# Fitting a minibinder to a GST N-terminal domain

A glycine sits at the heart of this site on the target, a GST N-terminal domain-containing protein. With no side chain, it leaves a patch of helix backbone open to a binder.

Target sequence: MTVHADDLALYHHELCGFCMRVRSVMERLGLTMEMRDIRREPGHRQALIEDGGRGMVPCLLITSPDGTQTWLYESSDIIAYLVERFGTAGEAARG

Starting minibinder, 63 residues: NNLSRKMRRFFLFMLNMVRQLRRLIPGLSDEFIRKMIRYMAEEQGFSDDEIDRLIRLIMRALN

The predicted pose of the binder on its target:
């Protein structure tokens, strides 16, 4: 079953190996989101620099219902976030 | 003909990454892999000559 996350956008480059790892995790999770290719659309790289603070990929943009934006860099941190939110629950989630 | 320490680390890192990606994405072409290696080497600040040499060595080790 495929889930689309309307609150997420992934800034990436098709030739970036770290980005490919994030995308492979998305496939394992059955997860899709808006994909922002920084080479095909020059404005995306500008947004990373000006709004996110760094011109690096991958970067996950998380938009809260109140419009607050979180710019999550580092492929390992992005993967951990996605697995936590969309993966099978880890140990018992009592607390 | 000796590789720098930085080039050797990149070579081993990329060799492992490409092998993993080939398993995850069947049908990755050698041409795409060469482009990926060039992109990632440029991000690490390697010169064009270093990149050309790294591509040759990585592709030889993969095949």
């Amino acid at each position: 079953m495929t889930v689309h996350a309307d609150d997420l956008a992934l800034y990436h480059h098709e030739l970036c190996g770290f980005c490919m790892r994030v995308r492979s995790v998305m496939e394992r999770l059955g997860l899709t989101m808006e994909m922002r290719d920084i080479r095909r659309e020059p404005g995306h790289r500008q947004a990373l620099i000006e709004d996110g603070g760094r011109g690096m990929v991958p970067c996950l943009l998380i938009t809260s219902p109140d419009g607050t934006q979180t710019w999550l860099y580092e492929s390992s941190d992005i993967i951990a976030y996605l697995v936590e939110r969309f993966g099978t629950a880890g140990e018992a989630a009592r607390g | 003909n000796n590789l720098s320490r930085k080039m050797r680390r990149f070579f081993l890192f990329m060799l492992n990454m490409v092998r993993q990606l080939r398993r995850l994405i069947p049908g990755l072409s050698d041409e795409f892999i060469r482009k990926m290696i060039r992109y990632m080497a440029e991000e690490q600040g390697f010169s064009d000559d270093e990149i050309d040499r790294l591509i040759r060595l990585i592709m030889r080790a993969l095949n």

That glycine is target G17, with F18 and M20 in the helix beside it and H13, L15 and C16 in the preceding loop. The binder covers this surface mainly with its first two helices. All structures and outcomes here are computed predictions, and none has been confirmed by experiment. Every swap changes a binder residue, and the starting design is our first lead.

## 1. M7E, E43Q and D48E

Binder M7, E43 and D48, one in each helix, make no steady target contact. Is this candidate predicted to bind worse than the current lead? Yes, worse, and it cannot be placed confidently. The contacts do not explain why.

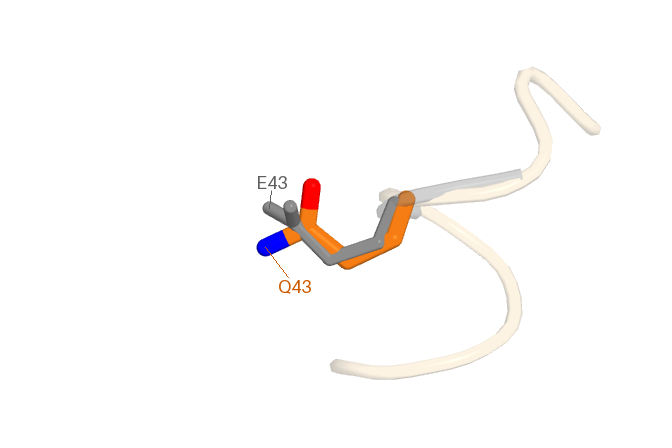
E43Q overlaid on the earlier pose, old side chain gray and new orange; target residues, blue in close-ups, are too distant to appear. The close-ups each come from a single predicted structure, whose polar contacts are dashed; only those that persist from model to model count as bonds in the text.

## 2. M36S

Binder M36, in helix 2, rests on target G17. Assume it becomes serine: is binding predicted to drop? Yes, it drops, and the pose becomes uncertain. In this design, the long side chain may be needed to cover the glycine.

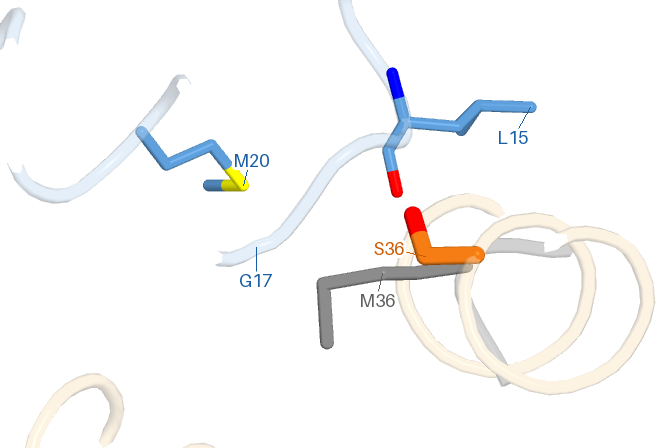
M36S overlaid on the earlier pose, with target L15, G17 and M20.

## 3. F32R

Binder F32, in helix 2, lies against target L15 and M20. Is arginine a predicted improvement? No, a step backward, with no reliable pose. Trading a hydrophobic ring for a charge probably costs packing that this design depends on.

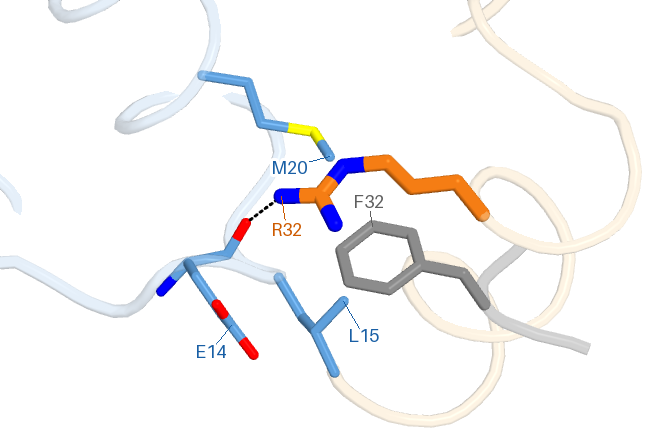
F32R with target E14, L15 and M20.

## 4. Q20E

Binder Q20, in helix 1, has no steady partner. Is glutamate predicted to bind worse? No, far better. The new E20 forms a salt bridge with target R21, and since the shape hardly changes, charge is the likely reason. This candidate becomes the current lead.

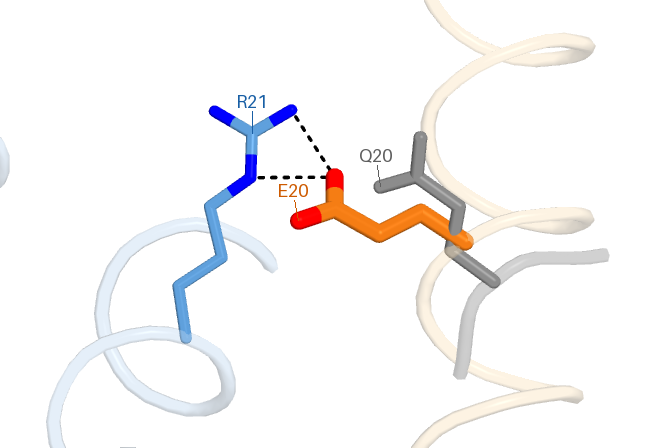
Q20E with target R21.

## 5. E20P, L21A and F32D

Binder E20 pairs with target R21, its neighbor L21 touches target M20, and binder F32 meets target L15 and M20. Suppose all three change: does predicted binding fall? Yes, steeply, and no dependable pose remains. Proline removes a charge and may distort the helix, while the other swaps strip hydrophobic surface. Their effects cannot be separated.

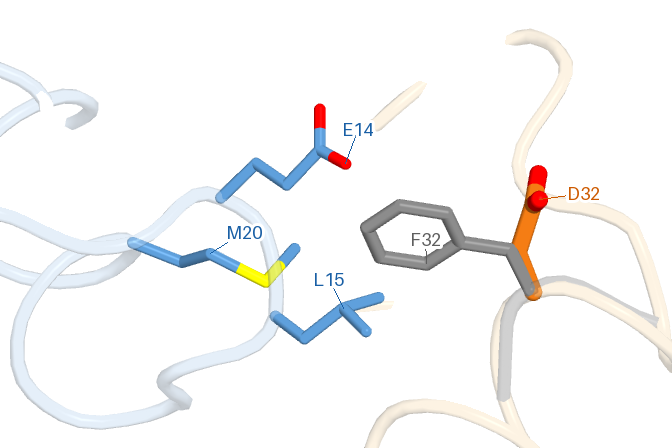
F32D overlaid on the earlier pose, with target E14, L15 and M20.

## 6. M17F

Binder M17, in helix 1, sits over target G17 and F18. Does phenylalanine improve predicted binding? No, it is a large step backward, with uncertain placement. A rigid ring may not fit so near the target's backbone.

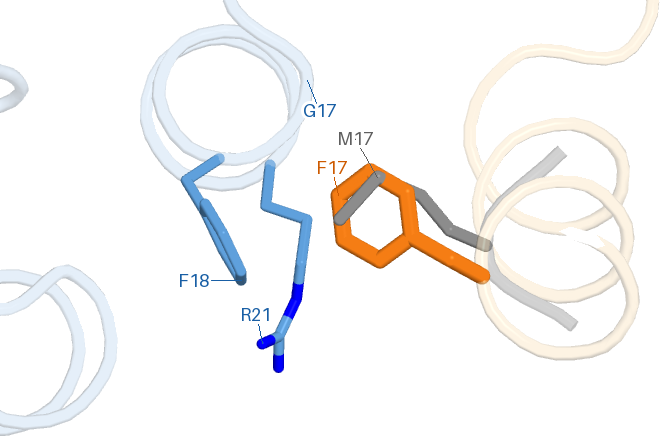
M17F with target G17, F18 and R21.

## 7. Y39F

Binder Y39, in helix 2, lies along target H13, L15 and C16. Is phenylalanine expected to bind worse? Yes, worse. It touches the same residues, so the missing hydroxyl seems to contribute something the contacts do not reveal.

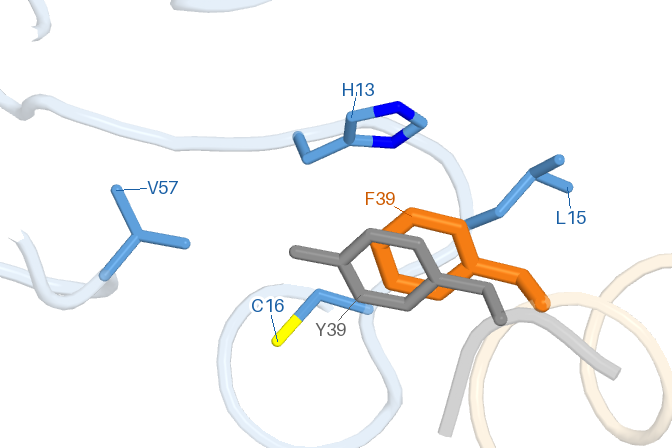
Y39F with target H13, L15, C16 and V57.

## 8. F13M

Binder F13, in helix 1, leans on target F18. Put methionine there: is binding predicted to drop? No, it stays about level. M13 keeps that contact, and binder E20 now also rests against target R21. A ring appears unnecessary here, but the current lead is unchanged.

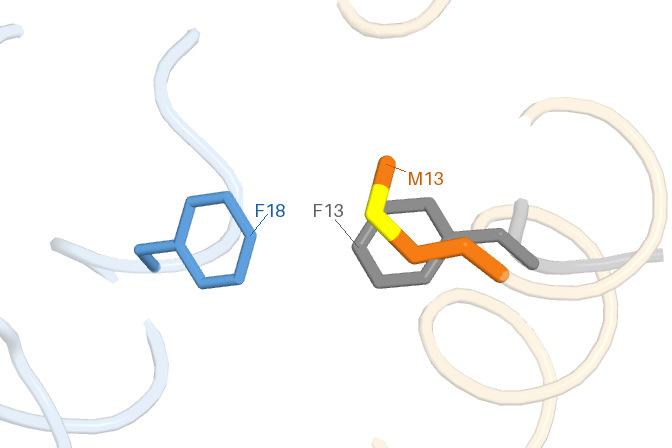
F13M with target F18.

## 9. Y39M

Return to binder Y39, against target H13, L15 and C16. Is methionine a predicted improvement? No, it is far worse, and the binder finds no convincing position. A flexible chain probably cannot replace the ring's broad face.

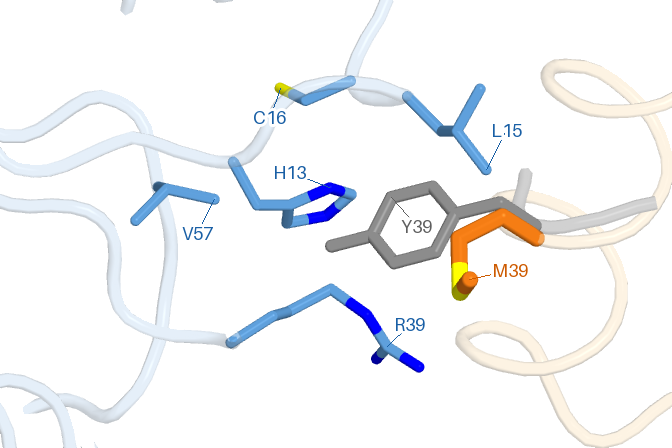
Y39M with target H13, L15, C16, R39 and V57.

## 10. F13M, M17L and F32R

Binder F13 touches target F18, binder M17 covers target G17 and F18, and binder F32 meets target L15 and M20. Is the triple swap predicted to bind worse? No, better, and it becomes the current lead.

Binder M13 and L17 keep their predecessors' partners, and L17 adds target R21, while binder R32 only grazes target E14, L15 and M20. Binder E20 and L21 settle against target R21, L21 also reaches target G17, and binder L28 leaves target M20. Closer packing along helix 1 may offset F32R, which hurt earlier, but M17L is not tested alone and cannot take the credit.

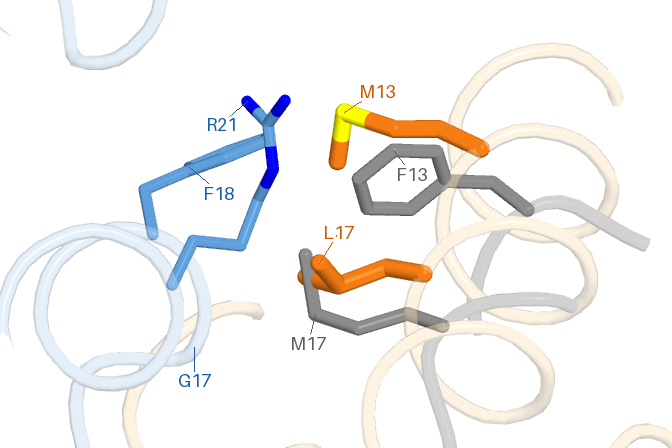
M17L and F13M with target G17, F18 and R21.

## 11. E43M

In the current lead, binder E43 in helix 2 forms a salt bridge with target R45. Assume methionine replaces it: does predicted binding fall? No, it holds level, although M43 has no steady partner. Perhaps this ion pair barely repays the cost of shedding water. The lead keeps E43.

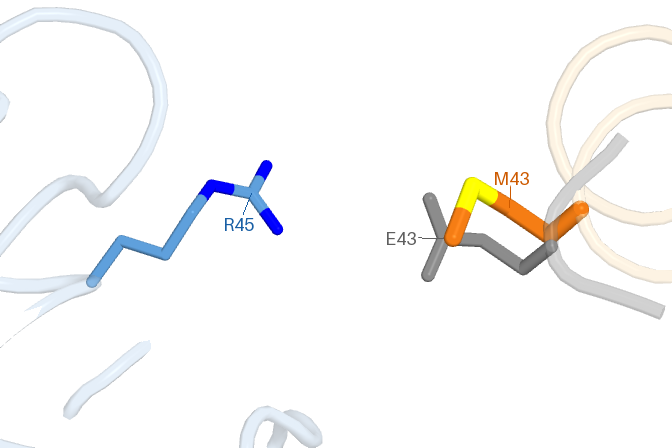
E43M with target R45.

## 12. Y39H

Binder Y39 still contacts target H13, L15 and C16. Does histidine improve modelled binding? No, it is a step backward. H39 hydrogen-bonds to target H13 and keeps L15 but loses C16. Binder R32 gains target M20, while binder K35 loses target L15. The new bond apparently cannot make up for a smaller ring.

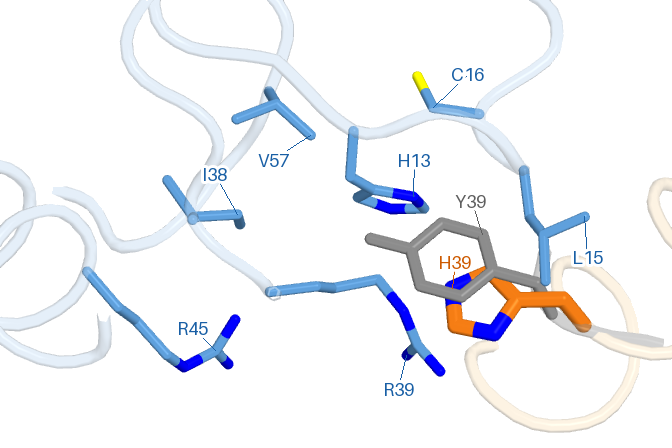
Y39H with nearby target residues, including H13, L15 and C16.

## 13. M13F, V18T and K35R

Binder M13 touches target F18, binder V18 in helix 1 has no steady target contact, and binder K35 in helix 2 lies on target L15. Is this candidate predicted to bind worse? Yes, far worse.

Binder F13 and R35 keep those contacts, and R35 adds a salt bridge to target E14, but binder L17 loses target F18. Binder T18, still off the interface, might disturb the binder's own core, though no single swap can be blamed.

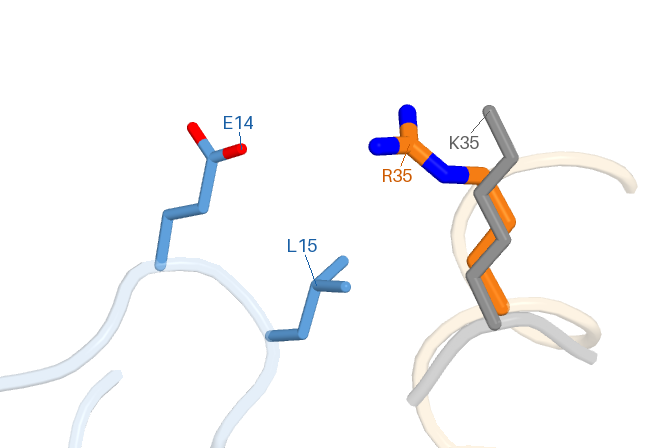
K35R with target E14 and L15.

## 14. L17K

Binder L17 nestles among target G17, F18 and R21. Suppose it becomes lysine: is binding expected to drop? Yes, sharply, with no trustworthy pose. Burying a positive charge beside an arginine is probably costly.

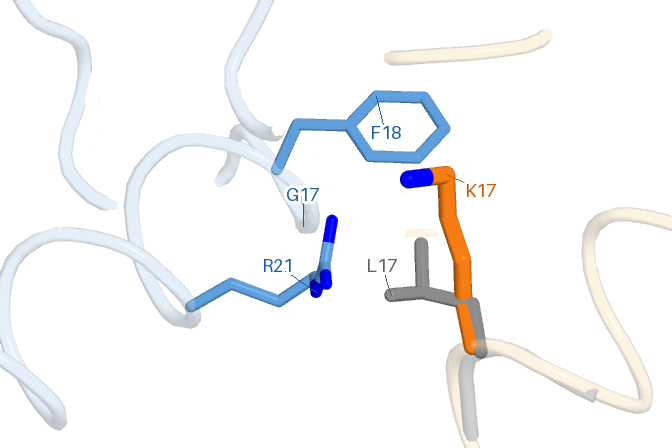
L17K overlaid on the earlier pose, with target G17, F18 and R21.

## 15. L21V

Binder L21 spans target G17, M20 and R21. Is valine a predicted improvement? No, a large step backward. V21 retains target G17 and M20 but misses R21. Shorter reach and valine's weaker preference for helices may both matter.

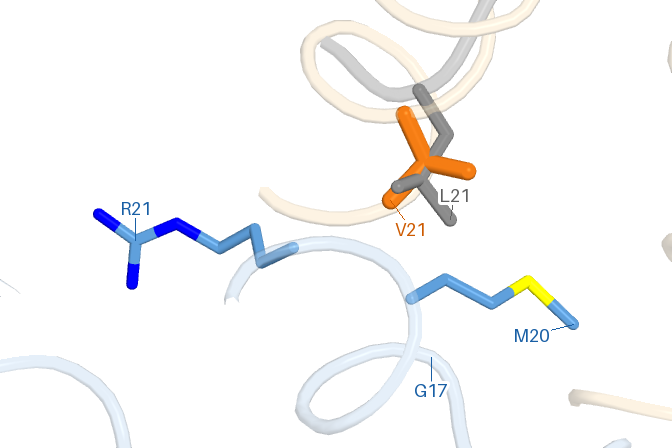
L21V with target G17, M20 and R21.

## 16. L17W

Consider binder L17 again, over target G17, F18 and R21. Is tryptophan predicted to bind worse? Yes, far worse, and its placement is unresolved. As with phenylalanine, the likely trouble is too much rigid bulk.

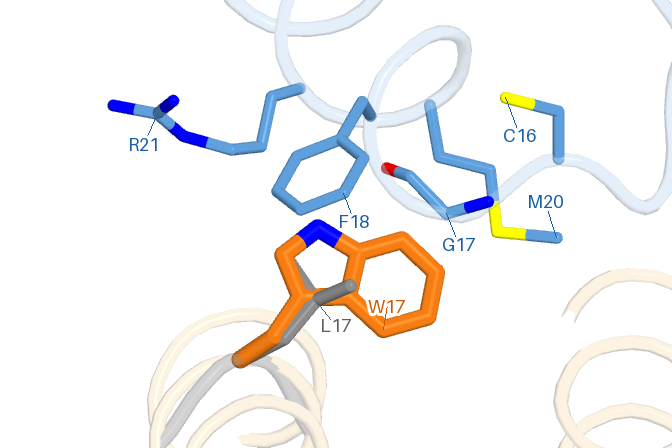
L17W overlaid on the earlier pose, with target C16, G17, F18, M20 and R21.

## 17. Y39L

Assume leucine replaces binder Y39 against target H13, L15 and C16. Does predicted binding fall? Yes, a long way. L39 reaches target H13 and L15 but not C16. Histidine loses that contact too and suffers less, suggesting that a flat ring itself matters.

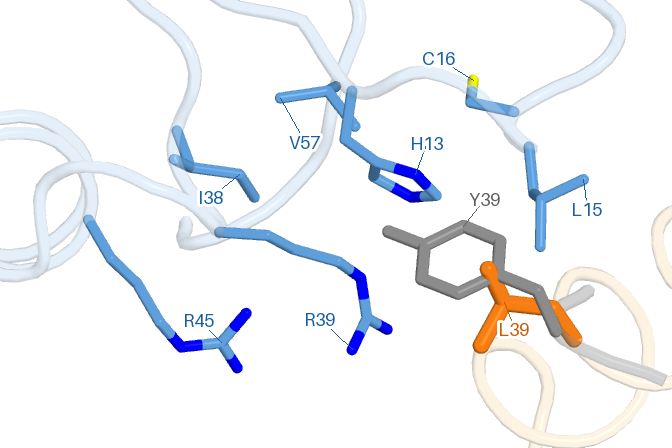
Y39L with nearby target residues, including H13, L15 and C16.

## 18. M36S

Binder M36 now touches target G17 and M20. Is serine a predicted improvement over the current lead? Yes, and this candidate takes over. S36 hydrogen-bonds to the backbone of target L15, and binder R32 comes to rest on target E14.

The same swap hurt the starting design. Perhaps, with helix 1 better anchored, methionine's bulk is dispensable and a short polar side chain can approach the loop.

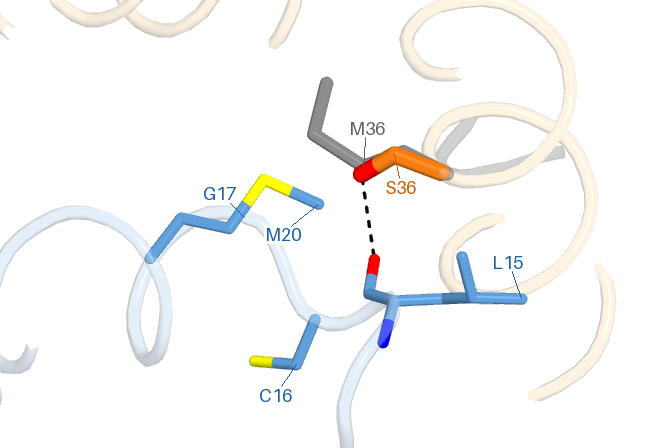
M36S with target L15, C16, G17 and M20.

## 19. L17M, E20Q and S36Y

Binder L17 covers target G17, F18 and R21, binder E20 pairs with that arginine, and binder S36 bonds to target L15's backbone. Is this candidate predicted to bind worse? Yes, far worse, with no credible pose, so the lead stands. Losing the charge and crowding the loop with tyrosine are plausible causes, though neither is isolated here.

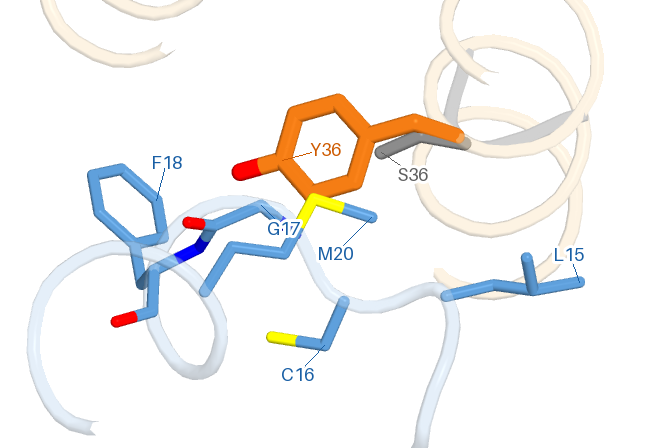
S36Y overlaid on the earlier pose, with target L15, C16, G17, F18 and M20.

## What the target wants

The best design is candidate 18, which carries F13M, M17L, Q20E, F32R and M36S. Its interface is modelled confidently, and it is predicted to bind far better than the start.

Final sequence: NNLSRKMRRFFLMMLNLVRELRRLIPGLSDERIRKSIRYMAEEQGFSDDEIDRLIRLIMRALN

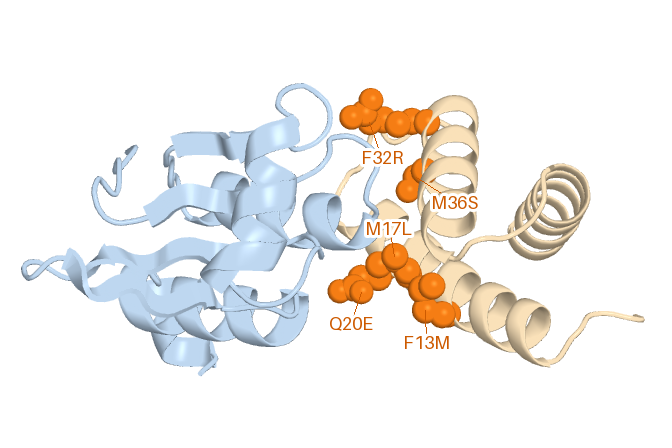
The final complex, target pale blue and binder pale orange, with side chains that differ from the start as orange spheres.

On binder helix 1, the predictions favor glutamate at position 20 to pair with target R21, and leucines at 17 and 21 to cover target G17 and its neighbors. At binder position 13, methionine or phenylalanine can serve against target F18.

On helix 2, they favor tyrosine at 39 against target H13, L15 and C16. Serine at 36, bonding to the loop's backbone, helps only with the other retained swaps in place. Arginine at 32 also seems to depend on context: it ends up in a salt bridge with target E14, yet near the like charge of target R23. The salt bridge from binder E43 appears optional.

The predictions disfavor aromatic rings or lysine at binder position 17, a shorter side chain at 21, and every tested replacement at 39, especially those without a ring.